# Reading a minibinder's interface with a winged helix-turn-helix protein

The target, a bacterial winged helix-turn-helix domain-containing protein: MLTHIGITAGEIWQYLDQKESATLDELVRNIKKPRELVLMSLGWLSREGHVSVGDEHSNYVARLSSSSHA

The starting design, a 77-residue minibinder: SMRRRRIRKKILKKVKEDRLFKRLRKKPGFSEKAVDELVELGVNVLESMPPEEEEKLLERVVAGVLGLLMIAIRMAQ

This is the structural model for those sequences.
């Protein structure tokens, strides 16, 4: 059923690239993947240093950690 | 099930031997309960995959668990 952490991570990255930030609820709602896969992919992105997650009043808010550069 | 138990052992072993985990367990906000919950999340994800995908995804799931643990600790500070 759930097949690709990498694909879901790419969808999260693209969403954040467009929106600048998102809550966990926003990611789950807008990325058409099960909640557990979204969470695991977010964890993976954070471990790799691509995403930073902070607390904004009882909400986990994700942002891209750094801009790409040449 | 036997498969689920094997998966849990593999994830937990790899999480606990990871250099990031060894640093995180010393931080304020570290919680064994959080580790247990996040490992169970990883088990759910990996168990939902076909058995032939399991080994390919193990390292990614371990990284995901560690990433979520790092987030949980940051939020507790």
């Amino acid at each position: 059923m759930l097949t690709h952490i990498g694909i879901t991570a790419g969808e999260i990255w693209q969403y954040l690239d467009q929106k600048e930030s998102a809550t966990l609820d926003e990611l789950v709602r807008n990325i058409k993947k099960p909640r557990e896969l979204v969470l695991m992919s977010l964890g993976w992105l954070s471990r790799e240093g691509h995403v930073s997650v902070g607390d904004e009043h009882s909400n986990y808010v994700a942002r891209l950690s750094s801009s790409s550069h040449a | 099930s036997m498969r689920r138990r094997r998966i849990r052992k593999k994830i937990l072993k790899k999480v606990k031997e990871d250099r990031l985990f060894k640093r995180l367990r010393k931080k304020p906000g570290f919680s064994e309960k959080a580790v247990d919950e996040l490992v169970e999340l990883g088990v759910n994800v990996l168990e939902s995959m076909p058995p032939e995908e399991e080994e390919k995804l193990l390292e990614r799931v371990v990284a995901g668990v560690l990433g979520l643990l790092m987030i949980a600790i940051r939020m507790a500070q």

The site centers on a target helix bearing E36, L39, M40, G43, S46 and R47. The binder's third and fourth helices lie against it, and the fourth continues to the target's strand residues V53, G54, D55 and Y60. All structures and binding effects here come from computation, with nothing measured. Mutations are always in the binder, and each variant is compared with the working design, the best so far.

## 1. What does L57E do?

It is predicted to boost binding. The leucine, in the fourth helix, has no lasting target contact, whereas glutamate lies against the target's T3 and H4 and hydrogen-bonds to the H4 backbone. Binder residues M49, E53 and R60 also join this patch, suggesting that a polar side chain helps anchor the target's N-terminal end. L57E enters the working design.

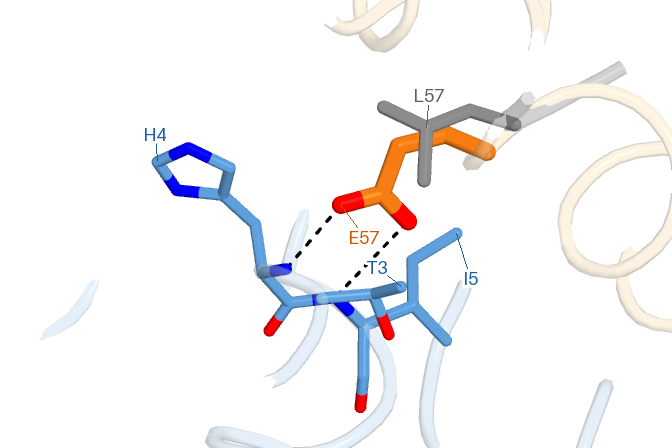
L57E beside target T3, H4 and I5, with the old side chain gray, the new one orange and target residues blue. Throughout, dashed lines are the polar contacts of just the one model drawn; some don't hold up in repeat predictions, and the text doesn't count them.

## 2. How does G67N fare?

Predicted affinity decreases sharply. Glycine, in the fourth helix, only grazes the target's G43, S46 and R47. Asparagine presses on all three and hydrogen-bonds to S46, while the binder's M70 loses its hold on S46. The helices probably sit too close here to accommodate a side chain this large, so glycine stays.

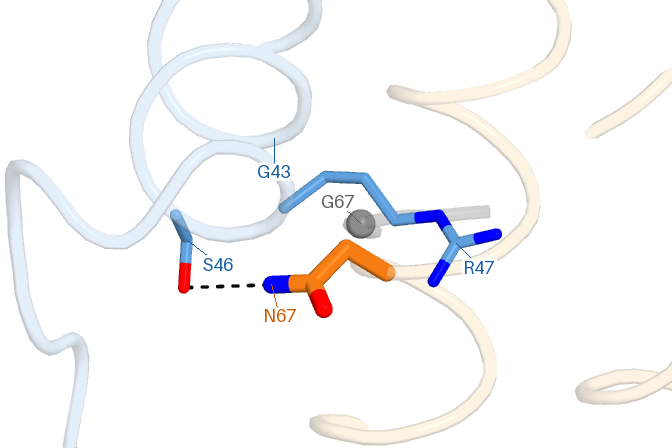
G67N with target G43, S46 and R47.

## 3. What comes of N44T with L68S?

The pair is predicted to diminish binding greatly and is dropped. In the third helix, threonine still touches the target's E36 but lacks asparagine's hydrogen bond. In the fourth, small, polar serine hardly reaches target L39, M40 and G43, which leucine covers. Either loss could be responsible.

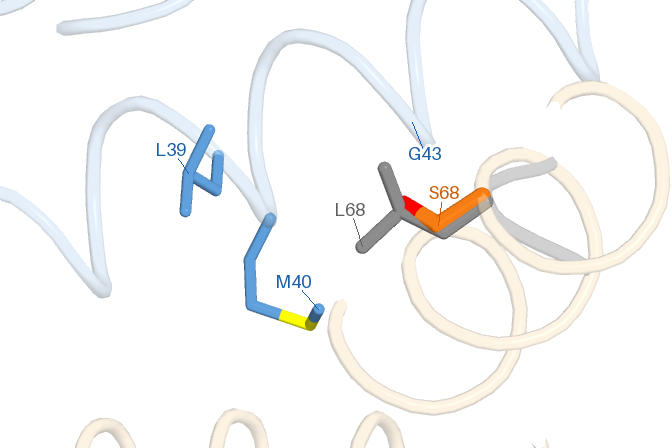
L68S with target L39, M40 and G43.

## 4. Do V45I and R74K change anything?

Predicted affinity holds steady. The larger isoleucine keeps valine's contact with target E36 and trades L37 for M40. Lysine hydrogen-bonds to the backbone of target V53, which arginine only brushes here. These edge adjustments bring no net gain, and neither is kept.

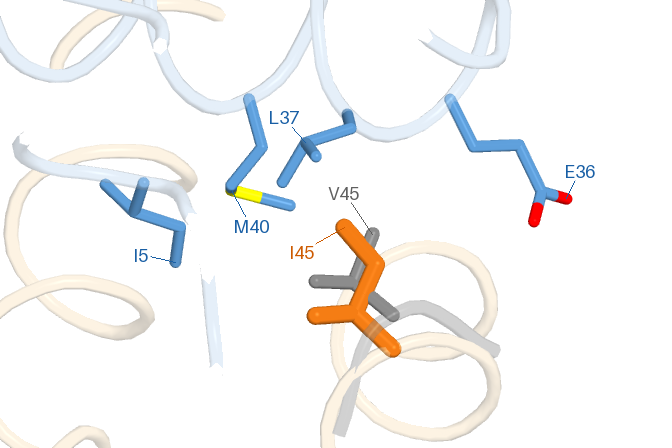
V45I with target E36, L37 and M40.

## 5. What about V65I with L68F?

Predicted affinity decreases. Isoleucine at 65 rests on the target's M40 as valine does. Phenylalanine at 68 keeps target L39 and G43 but leaves M40 for L42 and Y60, and the binder's N44 loses its hydrogen bond to target E36. The ring may fit this spot poorly, though its effect is not isolated. Both mutations are discarded.

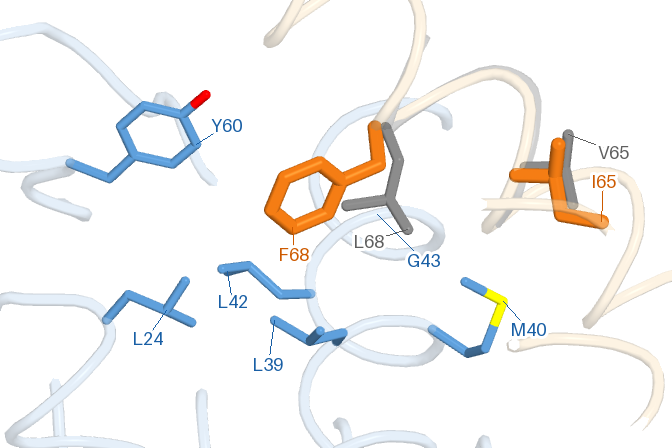
L68F and V65I with target L39, M40, L42, G43 and Y60.

## 6. Does L38M matter?

It is predicted to leave binding about the same. Both side chains, in the third helix, are at most in glancing contact with target M40, so the swap has little to act on. Leucine remains.

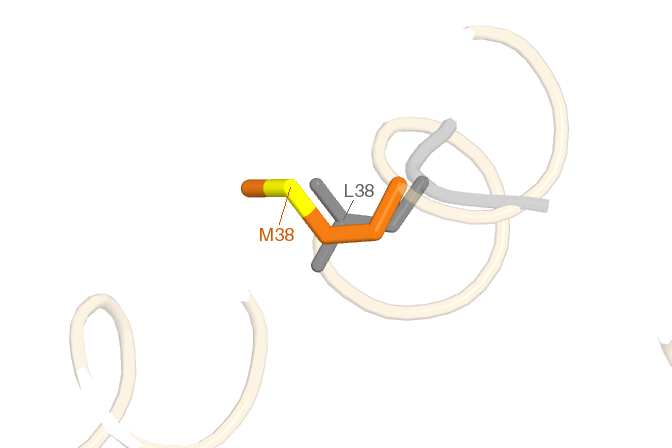
L38M, with no target residue near enough to be drawn.

## 7. What happens with R60F and I73V?

Predicted affinity increases, and both fourth-helix mutations join the working design. Phenylalanine covers the same target residues as arginine: T3, I5 and W44. Neither residue at 73 touches the target consistently. The binder's K56 gains a hydrogen bond to the backbone of target L2, but the contacts do not reveal which mutation is responsible for the gain.

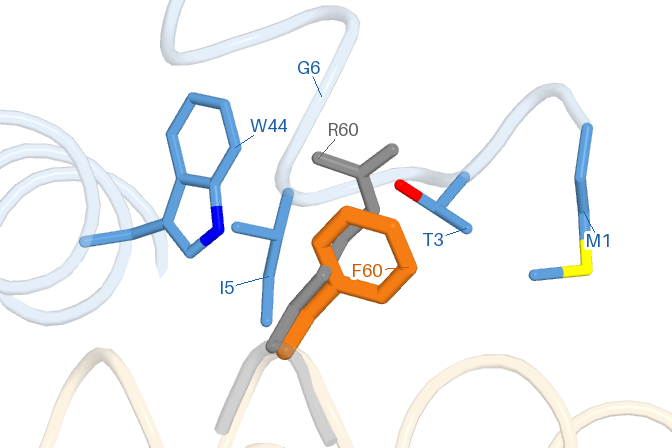
R60F with target T3, I5 and W44.

## 8. What is the effect of E53Q with R74L?

Little changes in predicted binding. Glutamine touches target H4 without glutamate's hydrogen bond, and the binder's E57 supplies one instead. Leucine gives up the bond that R74 now makes to the backbone of target V53, and the K56 bond to target L2 also goes. These bonds appear dispensable, but the variant is not adopted.

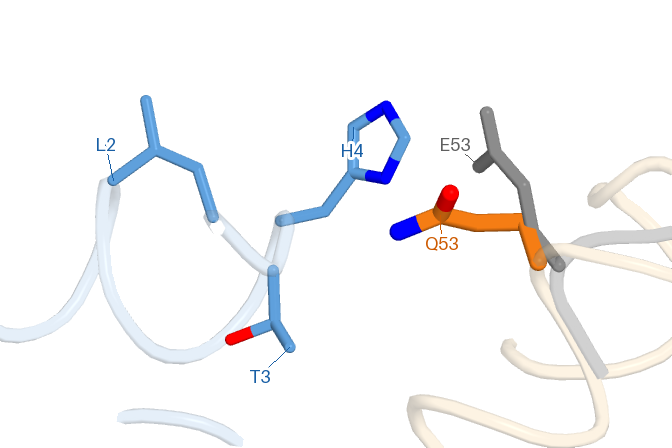
E53Q with target L2, T3 and H4.

## 9. Where does F60K lead?

It has no clear effect on predicted affinity. Lysine lies across target T3, I5 and W44 as phenylalanine does, presumably using the hydrocarbon part of its side chain. The position seems to tolerate a positive charge. F60 is retained.

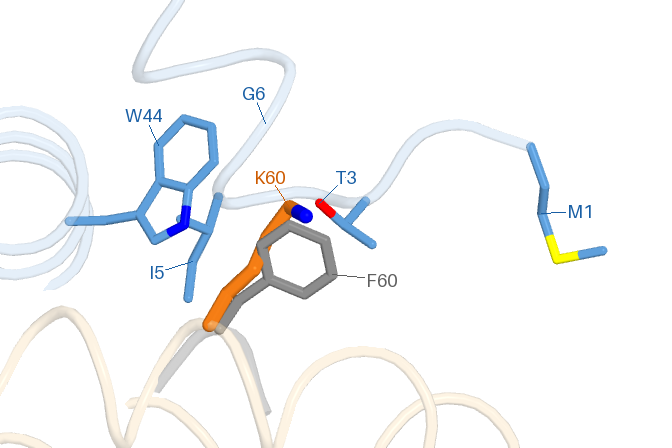
F60K with target T3, I5 and W44.

## 10. And F60A?

Predicted binding is again about level. Alanine reaches only target I5, giving up T3 and W44. A large side chain thus seems unnecessary, and the ring's packing is an unlikely explanation for the gain in variant 7. The working design is unchanged.

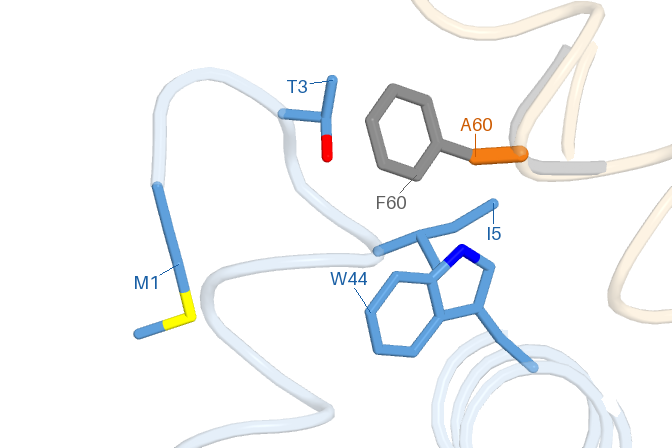
F60A with target T3, I5 and W44.

## 11. What do I71L and R74K do together?

They leave predicted affinity much as it was. Leucine fits against target S46 and V53 like isoleucine, and lysine preserves arginine's hydrogen bond to the V53 backbone. Similar chemistry gives similar contacts, and neither mutation is carried forward.

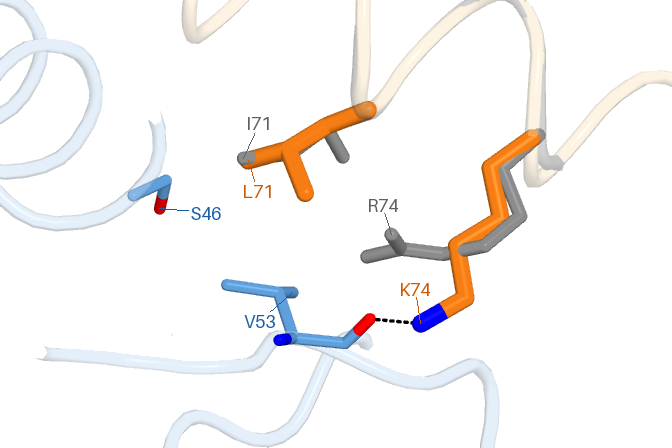
I71L and R74K with target S46 and V53.

## 12. How does E57D with L68I turn out?

The combination is predicted to diminish binding substantially and is rejected. Aspartate keeps glutamate's contacts and adds hydrogen bonds to target T3 and the I5 backbone. Isoleucine at 68 retains target L39 and G43 but loses M40, as does the binder's L41. Poorer packing on M40 is a plausible cause, although the shorter aspartate might also pull the binder out of position.

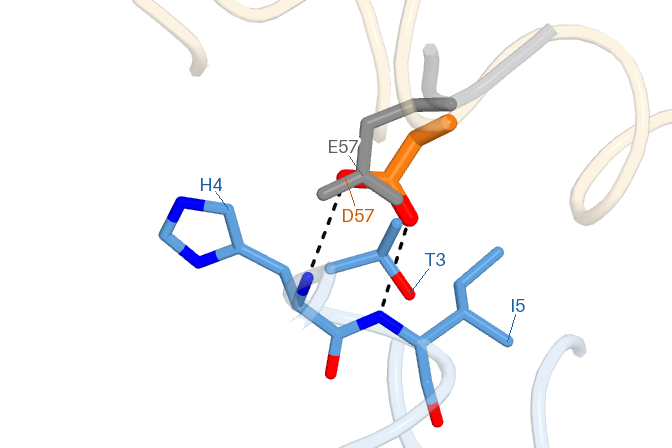
E57D with target T3, H4 and I5.

## 13. What follows from D18N?

Predicted affinity is essentially unchanged. Aspartate, in a binder loop, forms a salt bridge with target R47, which neutral asparagine scarcely contacts. The bridge may add little because water competes for both charges. D18 stays.

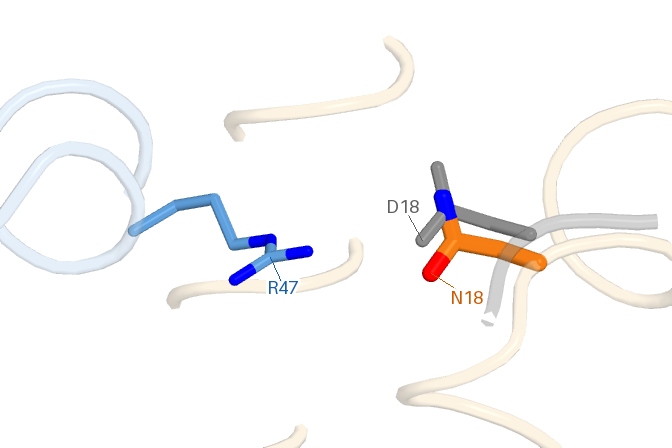
D18N with target R47.

## 14. Does L41M make a difference?

It makes no appreciable difference to predicted binding. Flexible methionine, in the third helix, keeps leucine's contacts with target E36 and M40 and also reaches L39. Either hydrophobic side chain seems to serve, and leucine is kept.

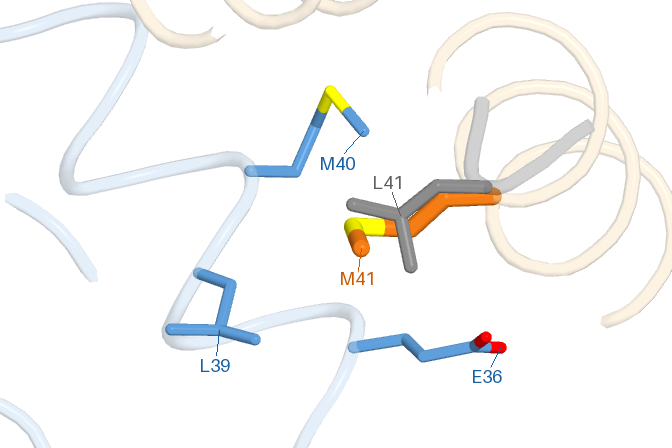
L41M with target E36, L39 and M40.

## 15. What about M75L?

Binding is predicted to stay roughly the same. Near the end of the fourth helix, the shorter leucine holds on to target G54 and Y60 but loses D55, apparently a minor contact. The working design keeps methionine.

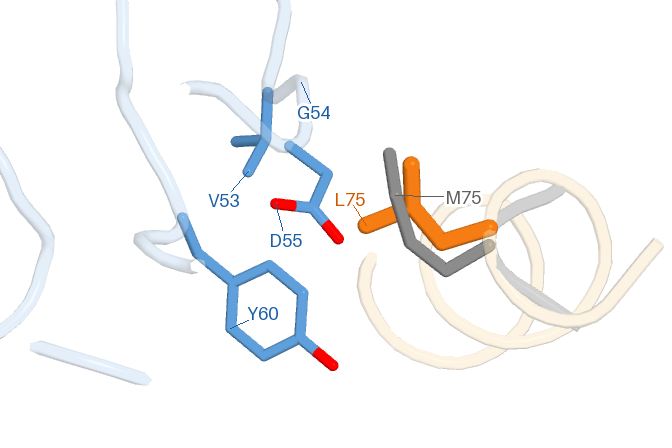
M75L with target G54, D55 and Y60.

## 16. What do N44V and E57I bring?

Predicted affinity decreases, and neither is kept. Valine touches target E36 but cannot hydrogen-bond through its side chain. Isoleucine loses glutamate's grip on target T3 and H4, and the binder's E53 and K56 lose their hydrogen bonds nearby. This echoes the unengaged leucine of variant 1, though N44V may share the cost.

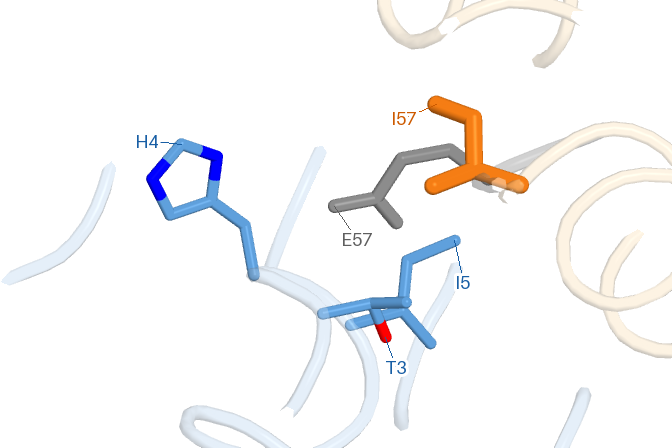
E57I with target T3, H4 and I5.

## Which design comes out best?

It is variant 7, carrying L57E, R60F and I73V, with a confidently modelled interface and far higher predicted affinity than the start.

Its sequence: SMRRRRIRKKILKKVKEDRLFKRLRKKPGFSEKAVDELVELGVNVLESMPPEEEEKELEFVVAGVLGLLMIAVRMAQ

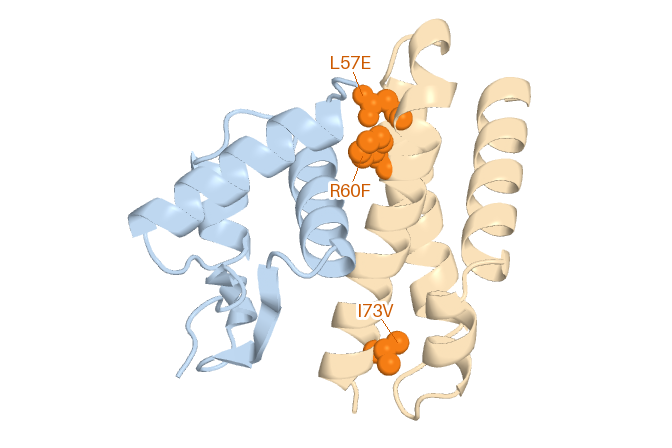
The final complex, with the target pale blue, the binder pale orange and side chains that differ from the start as orange spheres.

## What does this target want from a binder?

The predictions favor a close hydrophobic fit around target L39, M40 and G43, supplied by binder L68 with L41 and V65. Every replacement of L68 weakens its contact with M40 and comes with lower predicted affinity, though always alongside another mutation. Next door, they favor glycine at binder 67, where asparagine is costly despite its added hydrogen bond.

They also favor glutamate at binder 57, engaging the target's T3 and H4, over a branched hydrophobic residue. Asparagine at binder 44 is worth keeping for its hydrogen bond to target E36, although its contribution is never isolated.

There is more latitude at binder positions 18, 38, 41, 45, 53, 60, 71, 74 and 75, where variants match the working design's predicted binding. The models mainly warn against crowding 67, reshaping 68 and stripping the polar groups from 44 and 57.